Designing a minibinder against an HTH-type transcriptional regulator

The target is an HTH-type transcriptional regulator from an Armatimonadota bacterium, possibly a single domain of it: MSSSWGINRTMAQIHALLFITGQALEVNEIMDRLQISRGNASMNLRELMDWGIVRRFRQPGDRKDTYVSETDPYQMFLRVVRERKRREIDPTADAIREVLGKLPESDPDEEVKGLRTRLFALLEIFDLIDIAYNQVFGSEIGVDEIRDLVRNTKLDKLAMKREISS

The starting design is a three-helix minibinder of 82 residues: GPFDGLKFKSDEHFEEFLFIMLTYVWLVAEDNPDGSPEAIKEMEEMLEETRDAAERHYEDTGNEKLFEEAIELLNLFFEALQ

Modelled complex:
């Protein structure tokens, strides 16, 4: 359970590489392209396969496995993220908000200021994707629409910040 | 960067890539609720890689409107992490 391989930059790079190319790649090609170890590549590929985003197969005559993004990886990825959001992310965002409510906005301690800033950044990321995620499942979404969602999220955060400091 | 030399099939293909990368930034944030500086740096690096891809797609297509919109969106994420 807690031993699963976590989400990380390398996982994103592997997924994006397979998505952009639309090609079946061997692990050595992934390793060479991303300049990562075999262990790093293998662990991330395993996690992507567990999510159902990447498929492993061997072409006739080949001795090595290749990896390819699923036929509709964008929609499958969004489905997995939606399920994770429902079960895990909303409680995490609530916990961050509670911690922020206990930290004074004007605390002069530089470590507390740094923590506060980073926790606000995390909430902004959560809010950006949460809003965009709710829009994507029912319609196409463009860059303009994402931008508007982000701006609305900033207004909500300013209102929350005022409540905490008052 | 990791996507050097790769071309997107269309503006829509690039937009899907953009959304995939931003979703991974969000997932990294979710997995690191303590707000560690290491997680913040990792998210910043992912945003930088995405910006580089946007620049390359612009060089390939000349679609200035899409490029400016993508950069504006990425800057909002960069600002959130500062």
């Amino acid at each position: 359970m807690s031993s699963s391989w976590g989400i990380n930059r390398t996982m994103a790079q592997i997924h994006a590489l397979l998505f952009i190319t639309g090609q079946a790649l061997e692990v050595n090609e992934i390793m060479d392209r991303l300049q990562i170890s075999r262990g790093n590549a293998s662990m991330n590929l395993r996690e992507l396969m567990d999510w159902g985003i990447v498929r492993r197969f061997r072409q006739p005559g080949d001795r090595k496995d290749t990896y390819v993004s699923e036929t509709d990886p964008y929609q499958m990825f969004l489905r997995v993220v939606r399920e994770r959001k429902r079960r895990e992310i909303d409680p995490t965002a609530d916990a961050i908000r509670e911690v922020l409510g206990k930290l004074p906005e004007s605390d002069p301690d530089e470590e507390v200021k740094g923590l506060r800033t980073r926790l606000f950044a995390l909430l902004e990321i959560f809010d950006l994707i949460d809003i965009a995620y709710n829009q994507v499942f029912g319609s196409e979404i463009g860059v303009d629409e994402i931008r508007d969602l982000v701006r609305n999220t900033k207004l909500d955060k300013l209102a929350m910040k005022r409540e905490i400091s008052s | 960067g990791p996507f050097d030399g790769l071309k997107f099939k269309s503006d829509e293909h690039f937009e899907e890539f953009l959304f995939i990368m931003l979703t991974y930034v969000w997932l990294v944030a979710e997995d690191n609720p303590d707000g560690s500086p290491e997680a913040i740096k990792e998210m910043e690096e992912m945003l930088e890689e995405t910006r580089d891809a946007a620049e390359r797609h612009y060089e390939d297509t000349g679609n200035e409107k899409l490029f400016e919109e993508a950069i504006e969106l990425l800057n909002l994420f960069f600002e959130a992490l500062q």

The binder's first helix lies across a largely hydrophobic surface that includes target Ile7, Ala12, Phe19 and Phe77, with target Arg84 near its end. Its second helix passes target Arg9 and Gln13, and its third approaches target Val143 and Arg147. Every structure and outcome here comes from computational prediction, with no assay behind it. Each mutant is compared with the reference, meaning the best design so far.

What does Tyr24Thr do to the first helix? Binder Tyr24 packs against target Ile7, Met11, Ala12, His15 and Phe77, and hydrogen bonds to His15. The replacement is predicted to be strongly deleterious and is dropped. No reliable binding arrangement emerges, probably because threonine can neither fill the ring's space nor reach the histidine.

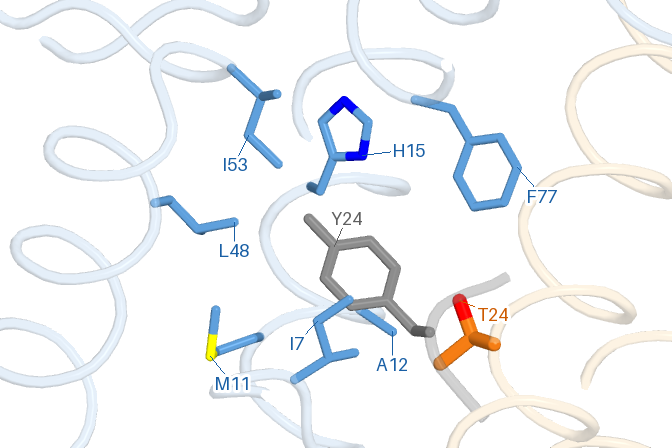
Tyr24Thr near target Ile7, Met11, Ala12 and His15, with the old side chain gray, the new one orange and target residues blue. In every panel, a dashed line is a polar contact in that particular model; the text follows the consensus of the predictions, so the two can differ.

How does Phe17Met/Thr23Trp/Leu76Trp fare? Binder Phe17 touches target Ala16, Phe19 and Ile20, binder Thr23 touches target Phe77 and Val81, and binder Leu76 touches target Val150. Predicted affinity is lower, so the reference stands. Met17 loses target Ala16, Trp23 meets target Phe77 and Val80, and Trp76 finds no stable partner. The blame cannot be assigned to any one replacement.

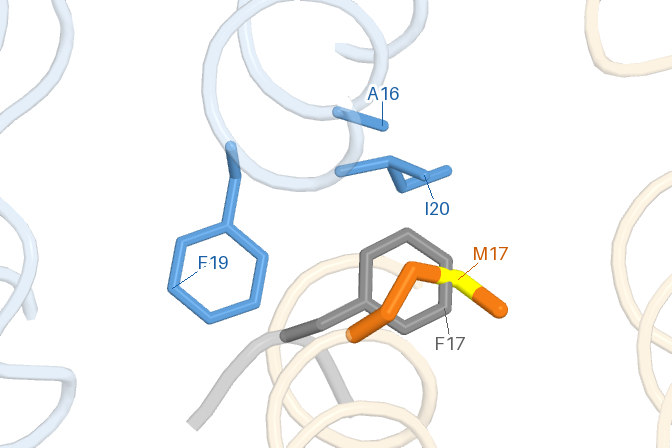
Phe17Met with target Ala16, Phe19 and Ile20.

What about Glu49Thr in the second helix? Binder Glu49 forms a salt bridge with target Arg9 and a hydrogen bond with target Gln13. This mutant is expected to reduce affinity and is set aside. The binder shifts, and threonine, short and uncharged, holds neither partner, which likely explains the loss.

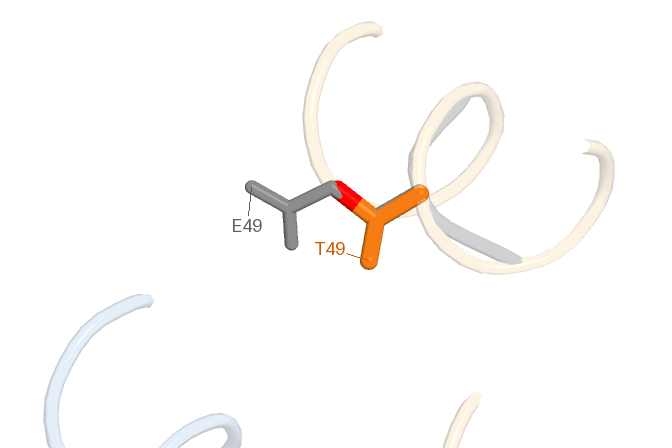
Glu49Thr, with the old binder overlaid on the new pose and no target residue close enough to draw.

And if the same glutamate, paired with target Arg9 and Gln13, is shortened by Glu49Asp? The change is expected to enhance affinity, and this mutant becomes the reference. Aspartate keeps the salt bridge and hydrogen bond, while binder Met21 now reaches target Ala12. A shorter, less flexible acid may seat the helices more snugly.

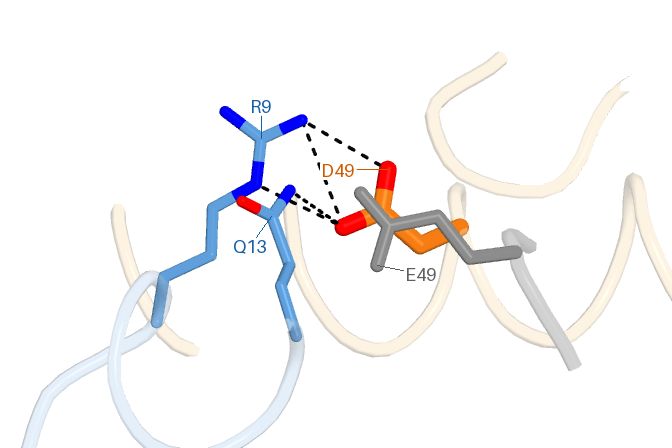
Glu49Asp with target Arg9 and Gln13.

What follows from Phe77Trp in the third helix? Binder Phe77 only grazes target Leu128. The larger ring is predicted to be beneficial and is carried forward. The binder repositions, yet tryptophan merely brushes target Leu122, so its direct contacts do not explain the gain.

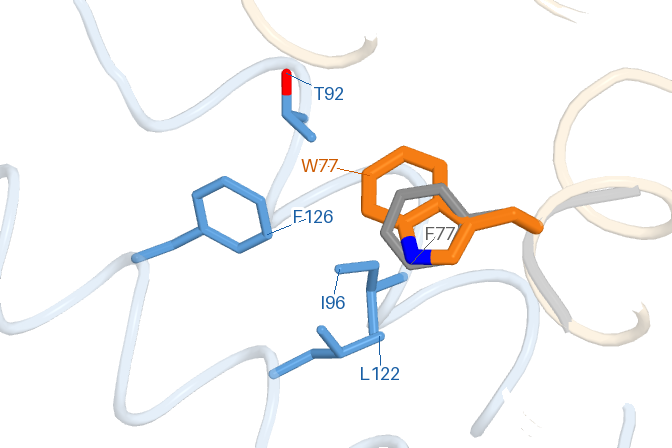
Phe77Trp with target Thr92, Ile96, Leu122 and Phe126, the old binder overlaid on the new pose.

With that tryptophan in place, what does the reversal Asp49Glu do? Binder Asp49 engages target Arg9 and Gln13. Restoring glutamate is expected to hurt, so aspartate stays. Those partners remain, but the binder moves, parting its Met21 from target Ala12 and its Glu42 from target Asn8. Side-chain length seems to govern how the neighbors fit.

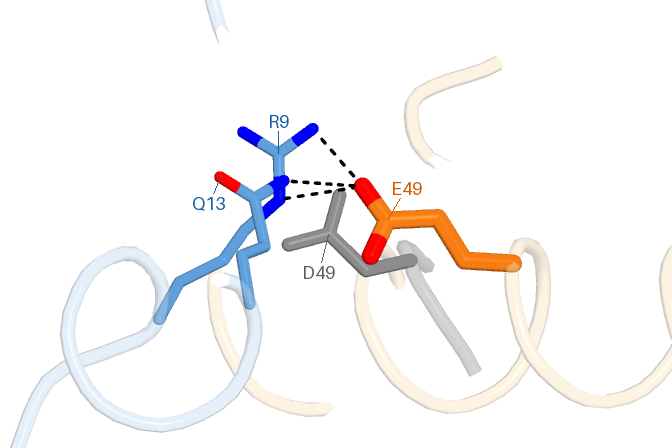
Asp49Glu with target Arg9 and Gln13.

How does the end of the first helix respond to Glu30Leu? Binder Glu30 makes a salt bridge with target Arg84 and a hydrogen bond to the backbone of target Ile89. Predicted affinity is lower, and the mutant is discarded. Leucine packs against target Ile89 and Phe126 as the binder shifts and loses contacts along this helix. The new packing apparently fails to repay the lost polar interactions.

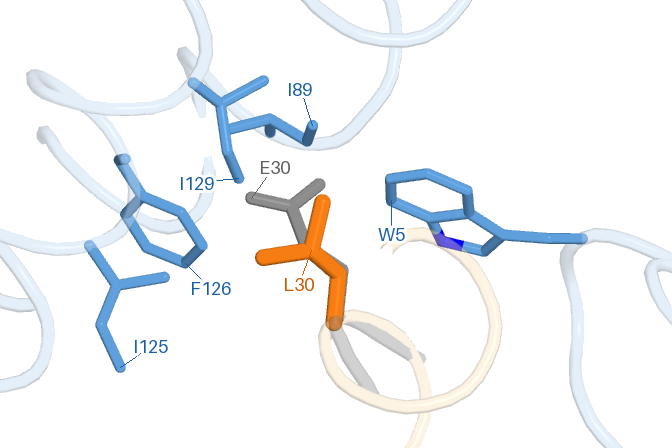
Glu30Leu with target Trp5, Ile89 and Phe126, the old binder overlaid on the new pose.

What of Asp31Leu, one position along? Binder Asp31 also pairs with target Arg84. The replacement is expected to reduce affinity sharply and is not kept. Leucine rests against target Trp5 and Ile7, the binder is displaced, and its Glu42 leaves target Arg9. A hydrophobic side chain probably suits this arginine-bordered spot poorly.

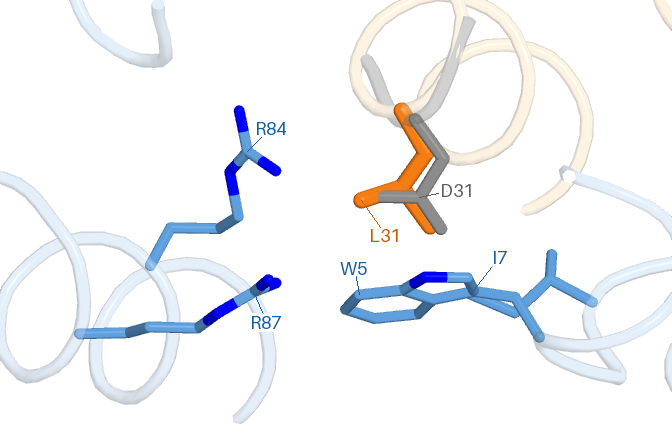
Asp31Leu with target Trp5, Ile7, Arg84 and Arg87, the old binder overlaid on the new pose.

What happens with Leu27Ala/Glu30Leu/Leu73Ile? Binder Leu27 packs against target Ile7, Val80 and Arg84, binder Glu30 bonds to target Arg84 and Ile89, and binder Leu73 has no lasting contact. The combination is predicted to be about neutral, leaving the reference unchanged. In a shifted arrangement, Ala27 retains target Ile7 and Val80, Leu30 meets target Trp5 and Arg84, and Ile73 grazes target Arg147. Binder Asp31 trades target Arg84 for hydrogen bonds to Ser4 and the Trp5 backbone. Since Glu30Leu alone is predicted to hurt, its companions may be offsetting it.

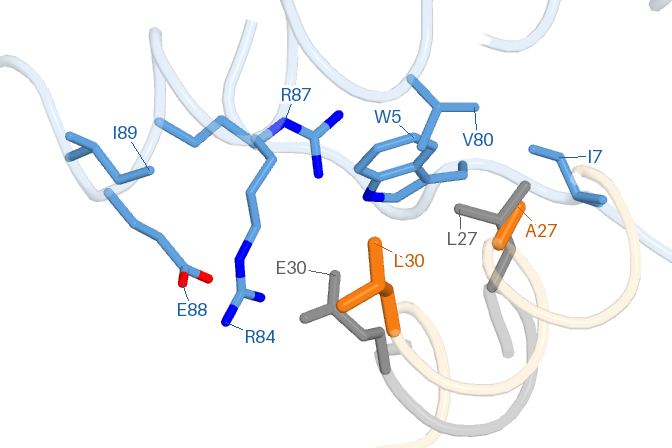
Glu30Leu and Leu27Ala with target Trp5, Ile7, Val80 and Arg84.

Where does His13Ile/Phe17Leu/Glu69Tyr lead? Binder His13 packs against target Phe19 and Ile20 and hydrogen bonds to the backbone of that phenylalanine. Binder Phe17 covers the same residues and target Ala16, while binder Glu69 has no steady partner. Predicted affinity is far lower, and the mutant is dropped. No dependable complex is modelled. Stripping neighboring rings from one patch is a plausible cause, though Tyr69 may contribute.

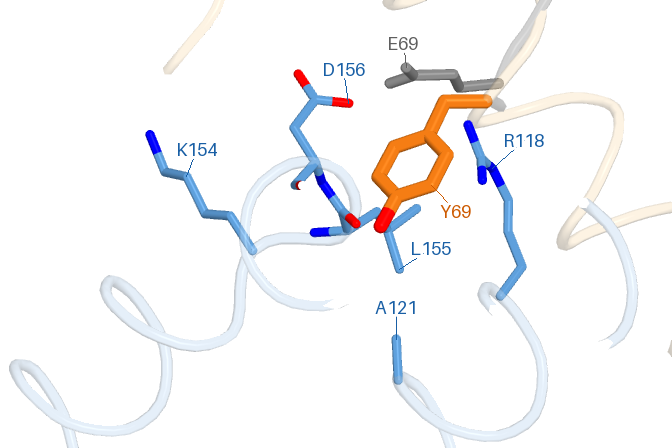
Glu69Tyr with target Arg118, Ala121, Lys154 and Leu155, the mutant overlaid on the earlier design's pose.

What does Pro2Leu do in the opening loop? Binder Pro2 lies against target Gln13. The replacement is predicted to be deleterious, so proline stays. Leucine keeps that contact and adds target Leu34, but binder Phe3 loses target Gln13. Proline's rigidity may help position the loop.

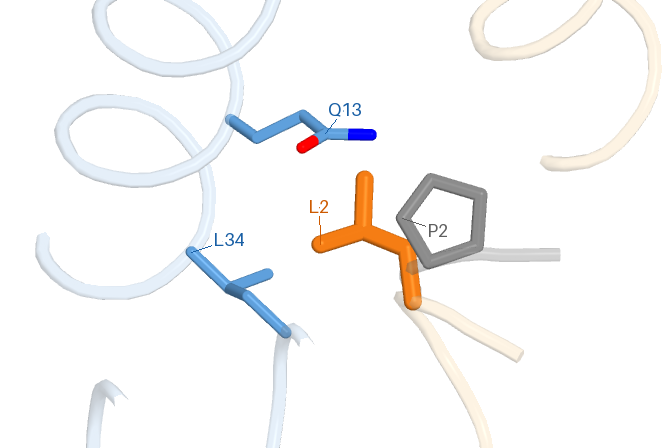
Pro2Leu with target Gln13 and Leu34, the old binder overlaid on the new pose.

How does Asp49Tyr compare with the aspartate that holds target Arg9 and Gln13? It is expected to hurt badly and is rejected. Tyrosine leans on the arginine without a salt bridge or the glutamine hydrogen bond, and binder Phe3, Met21 and Glu42 lose contacts. Missing charge and added bulk probably both matter.

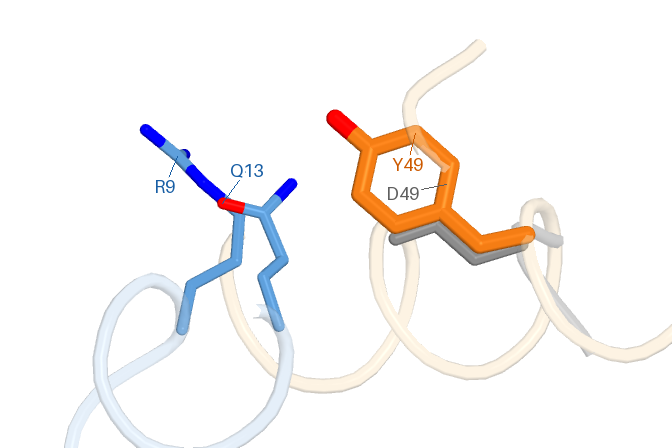
Asp49Tyr with target Arg9 and Gln13, the old binder overlaid on the new pose.

What if Asp31Ser puts a small polar group in place of the binder's salt bridge to target Arg84? Predicted affinity is lower, and aspartate is retained. Serine only skims target Trp5, and binder Glu42 again leaves target Arg9. The penalty is milder than with leucine, suggesting that polarity helps here but cannot replace a carboxylate.

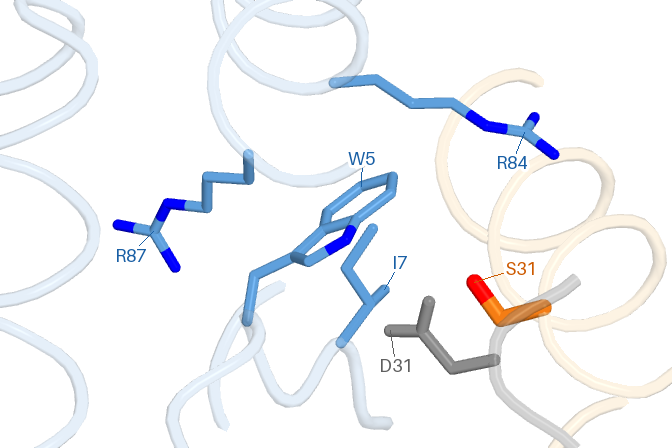
Asp31Ser with target Trp5, Ile7, Arg84 and Arg87.

What does Asp49Asn, similar in shape but uncharged, do opposite target Arg9 and Gln13? It is predicted to be strongly deleterious and is not adopted. Asparagine keeps the glutamine hydrogen bond but loses the salt bridge, and the binder shifts and sheds nearby packing. This is the clearest sign that position 49 needs negative charge.

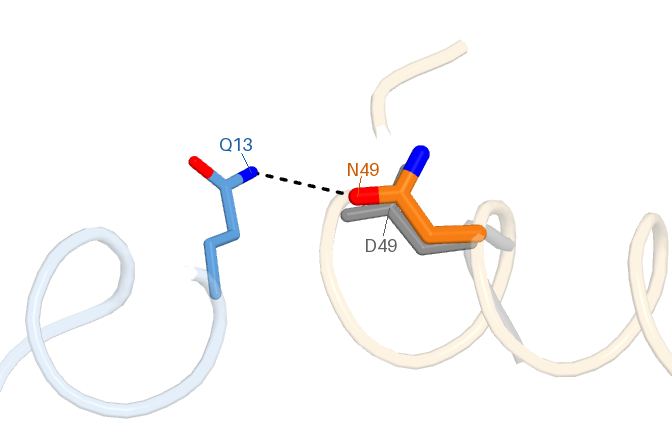
Asp49Asn with target Gln13, the old binder overlaid on the new pose.

How about Tyr24Leu? In the current reference, binder Tyr24 packs against target Met11, Ala12, His15 and Met76, still hydrogen bonding to the histidine. Leucine is expected to reduce affinity greatly, so tyrosine stays. As with threonine, no trustworthy arrangement appears. Hydrophobicity alone seems insufficient, although these mutants cannot separate the ring's role from the hydroxyl's.

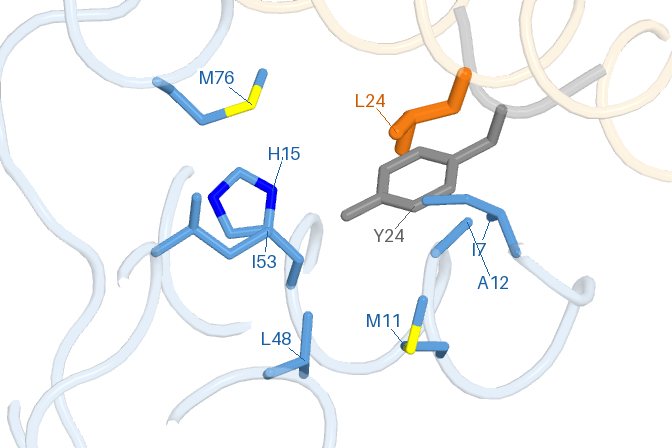
Tyr24Leu with target Met11, Ala12, His15 and Met76.

What comes of Leu27Ala/Ser36Asp/Leu73Ile? Binder Leu27 touches target Ile7, Val80 and Arg84, while binder Ser36 and Leu73 have no steady partners. The set is expected to help and becomes the reference. The binder resettles, with Ala27 on target Ile7 and Val80, Ile73 on target Val143, Ile146 and Arg147, and Asp36 brushing target Met1. Binder Trp26 gains target Val80, binder Glu30 gains target Trp5, and binder Asp31 exchanges target Arg84 for Ser4, while some contact with target Phe19 is lost. Alanine may let the first helix sit closer, but no replacement here is tested alone. The edge over the earlier Ala27/Ile73 mutant could come from keeping Glu30, adding Asp36, or both.

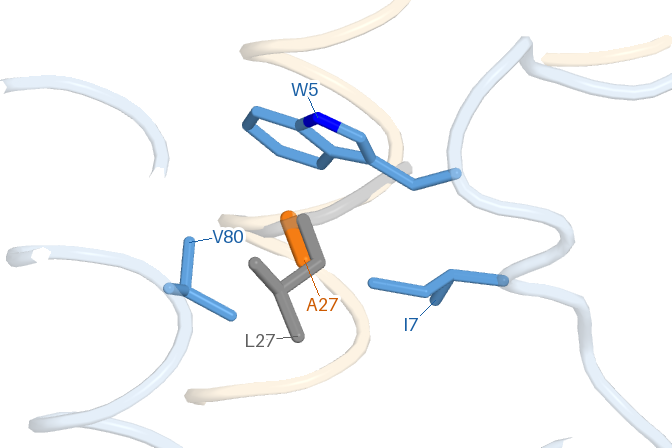
Leu27Ala with target Trp5, Ile7 and Val80, the old binder overlaid on the new pose.

What does the added hydroxyl of Phe17Tyr do? Binder Phe17 now packs against target Ala16 and Ile20. Predicted affinity is lower, and phenylalanine stays. Tyrosine also reaches target Phe19, but the binder moves: its opening loop gains target Leu17 and Leu34, while its Pro2 and Asp49 lose target Gln13. The hydroxyl may fit this nonpolar patch poorly and disturb the neighboring interactions.

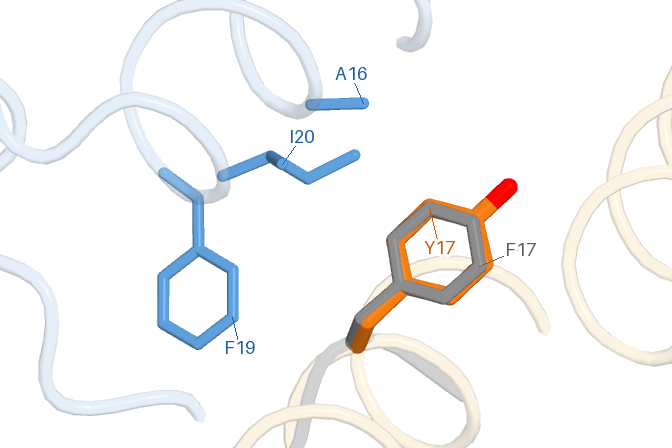
Phe17Tyr with target Ala16, Phe19 and Ile20, the old binder overlaid on the new pose.

The best design overall carries Leu27Ala/Ser36Asp/Glu49Asp/Leu73Ile/Phe77Trp, with a confidently modelled interface and far higher predicted affinity than the start: GPFDGLKFKSDEHFEEFLFIMLTYVWAVAEDNPDGDPEAIKEMEEMLEDTRDAAERHYEDTGNEKLFEEAIEILNLWFEALQ

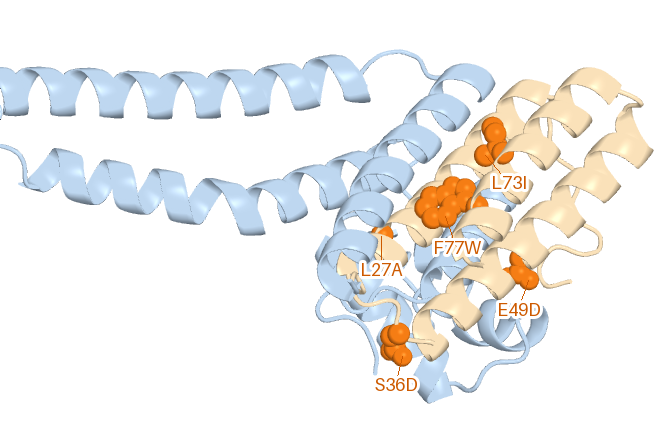
The final complex, with the target pale blue, the binder pale orange and side chains that differ from the start as orange spheres.

What, then, does this target want? The predictions favor tyrosine at binder position 24, packed by target Met11 and Ala12 and hydrogen bonded to His15, and aspartate at binder position 49, facing target Arg9 and Gln13. They favor acids at binder positions 30 and 31, where the best design pairs Glu30 with target Arg84, and Asp31 with target Arg87 and the Ser3 to Trp5 loop. Phenylalanine at binder position 17 suits the patch around target Ala16 and Ile20, and proline is preferred to leucine at position 2. Binder Trp77, which ends up against target Val150, is favored for less clear reasons, and binder Ala27, Asp36 and Ile73 are supported only as a set.

The predictions argue against shrinking binder Tyr24, neutralizing or lengthening Asp49, removing the charge of Glu30 or Asp31, and adding a hydroxyl to Phe17. Extra hydrophobic contact is a poor trade here when it costs a well-placed polar interaction.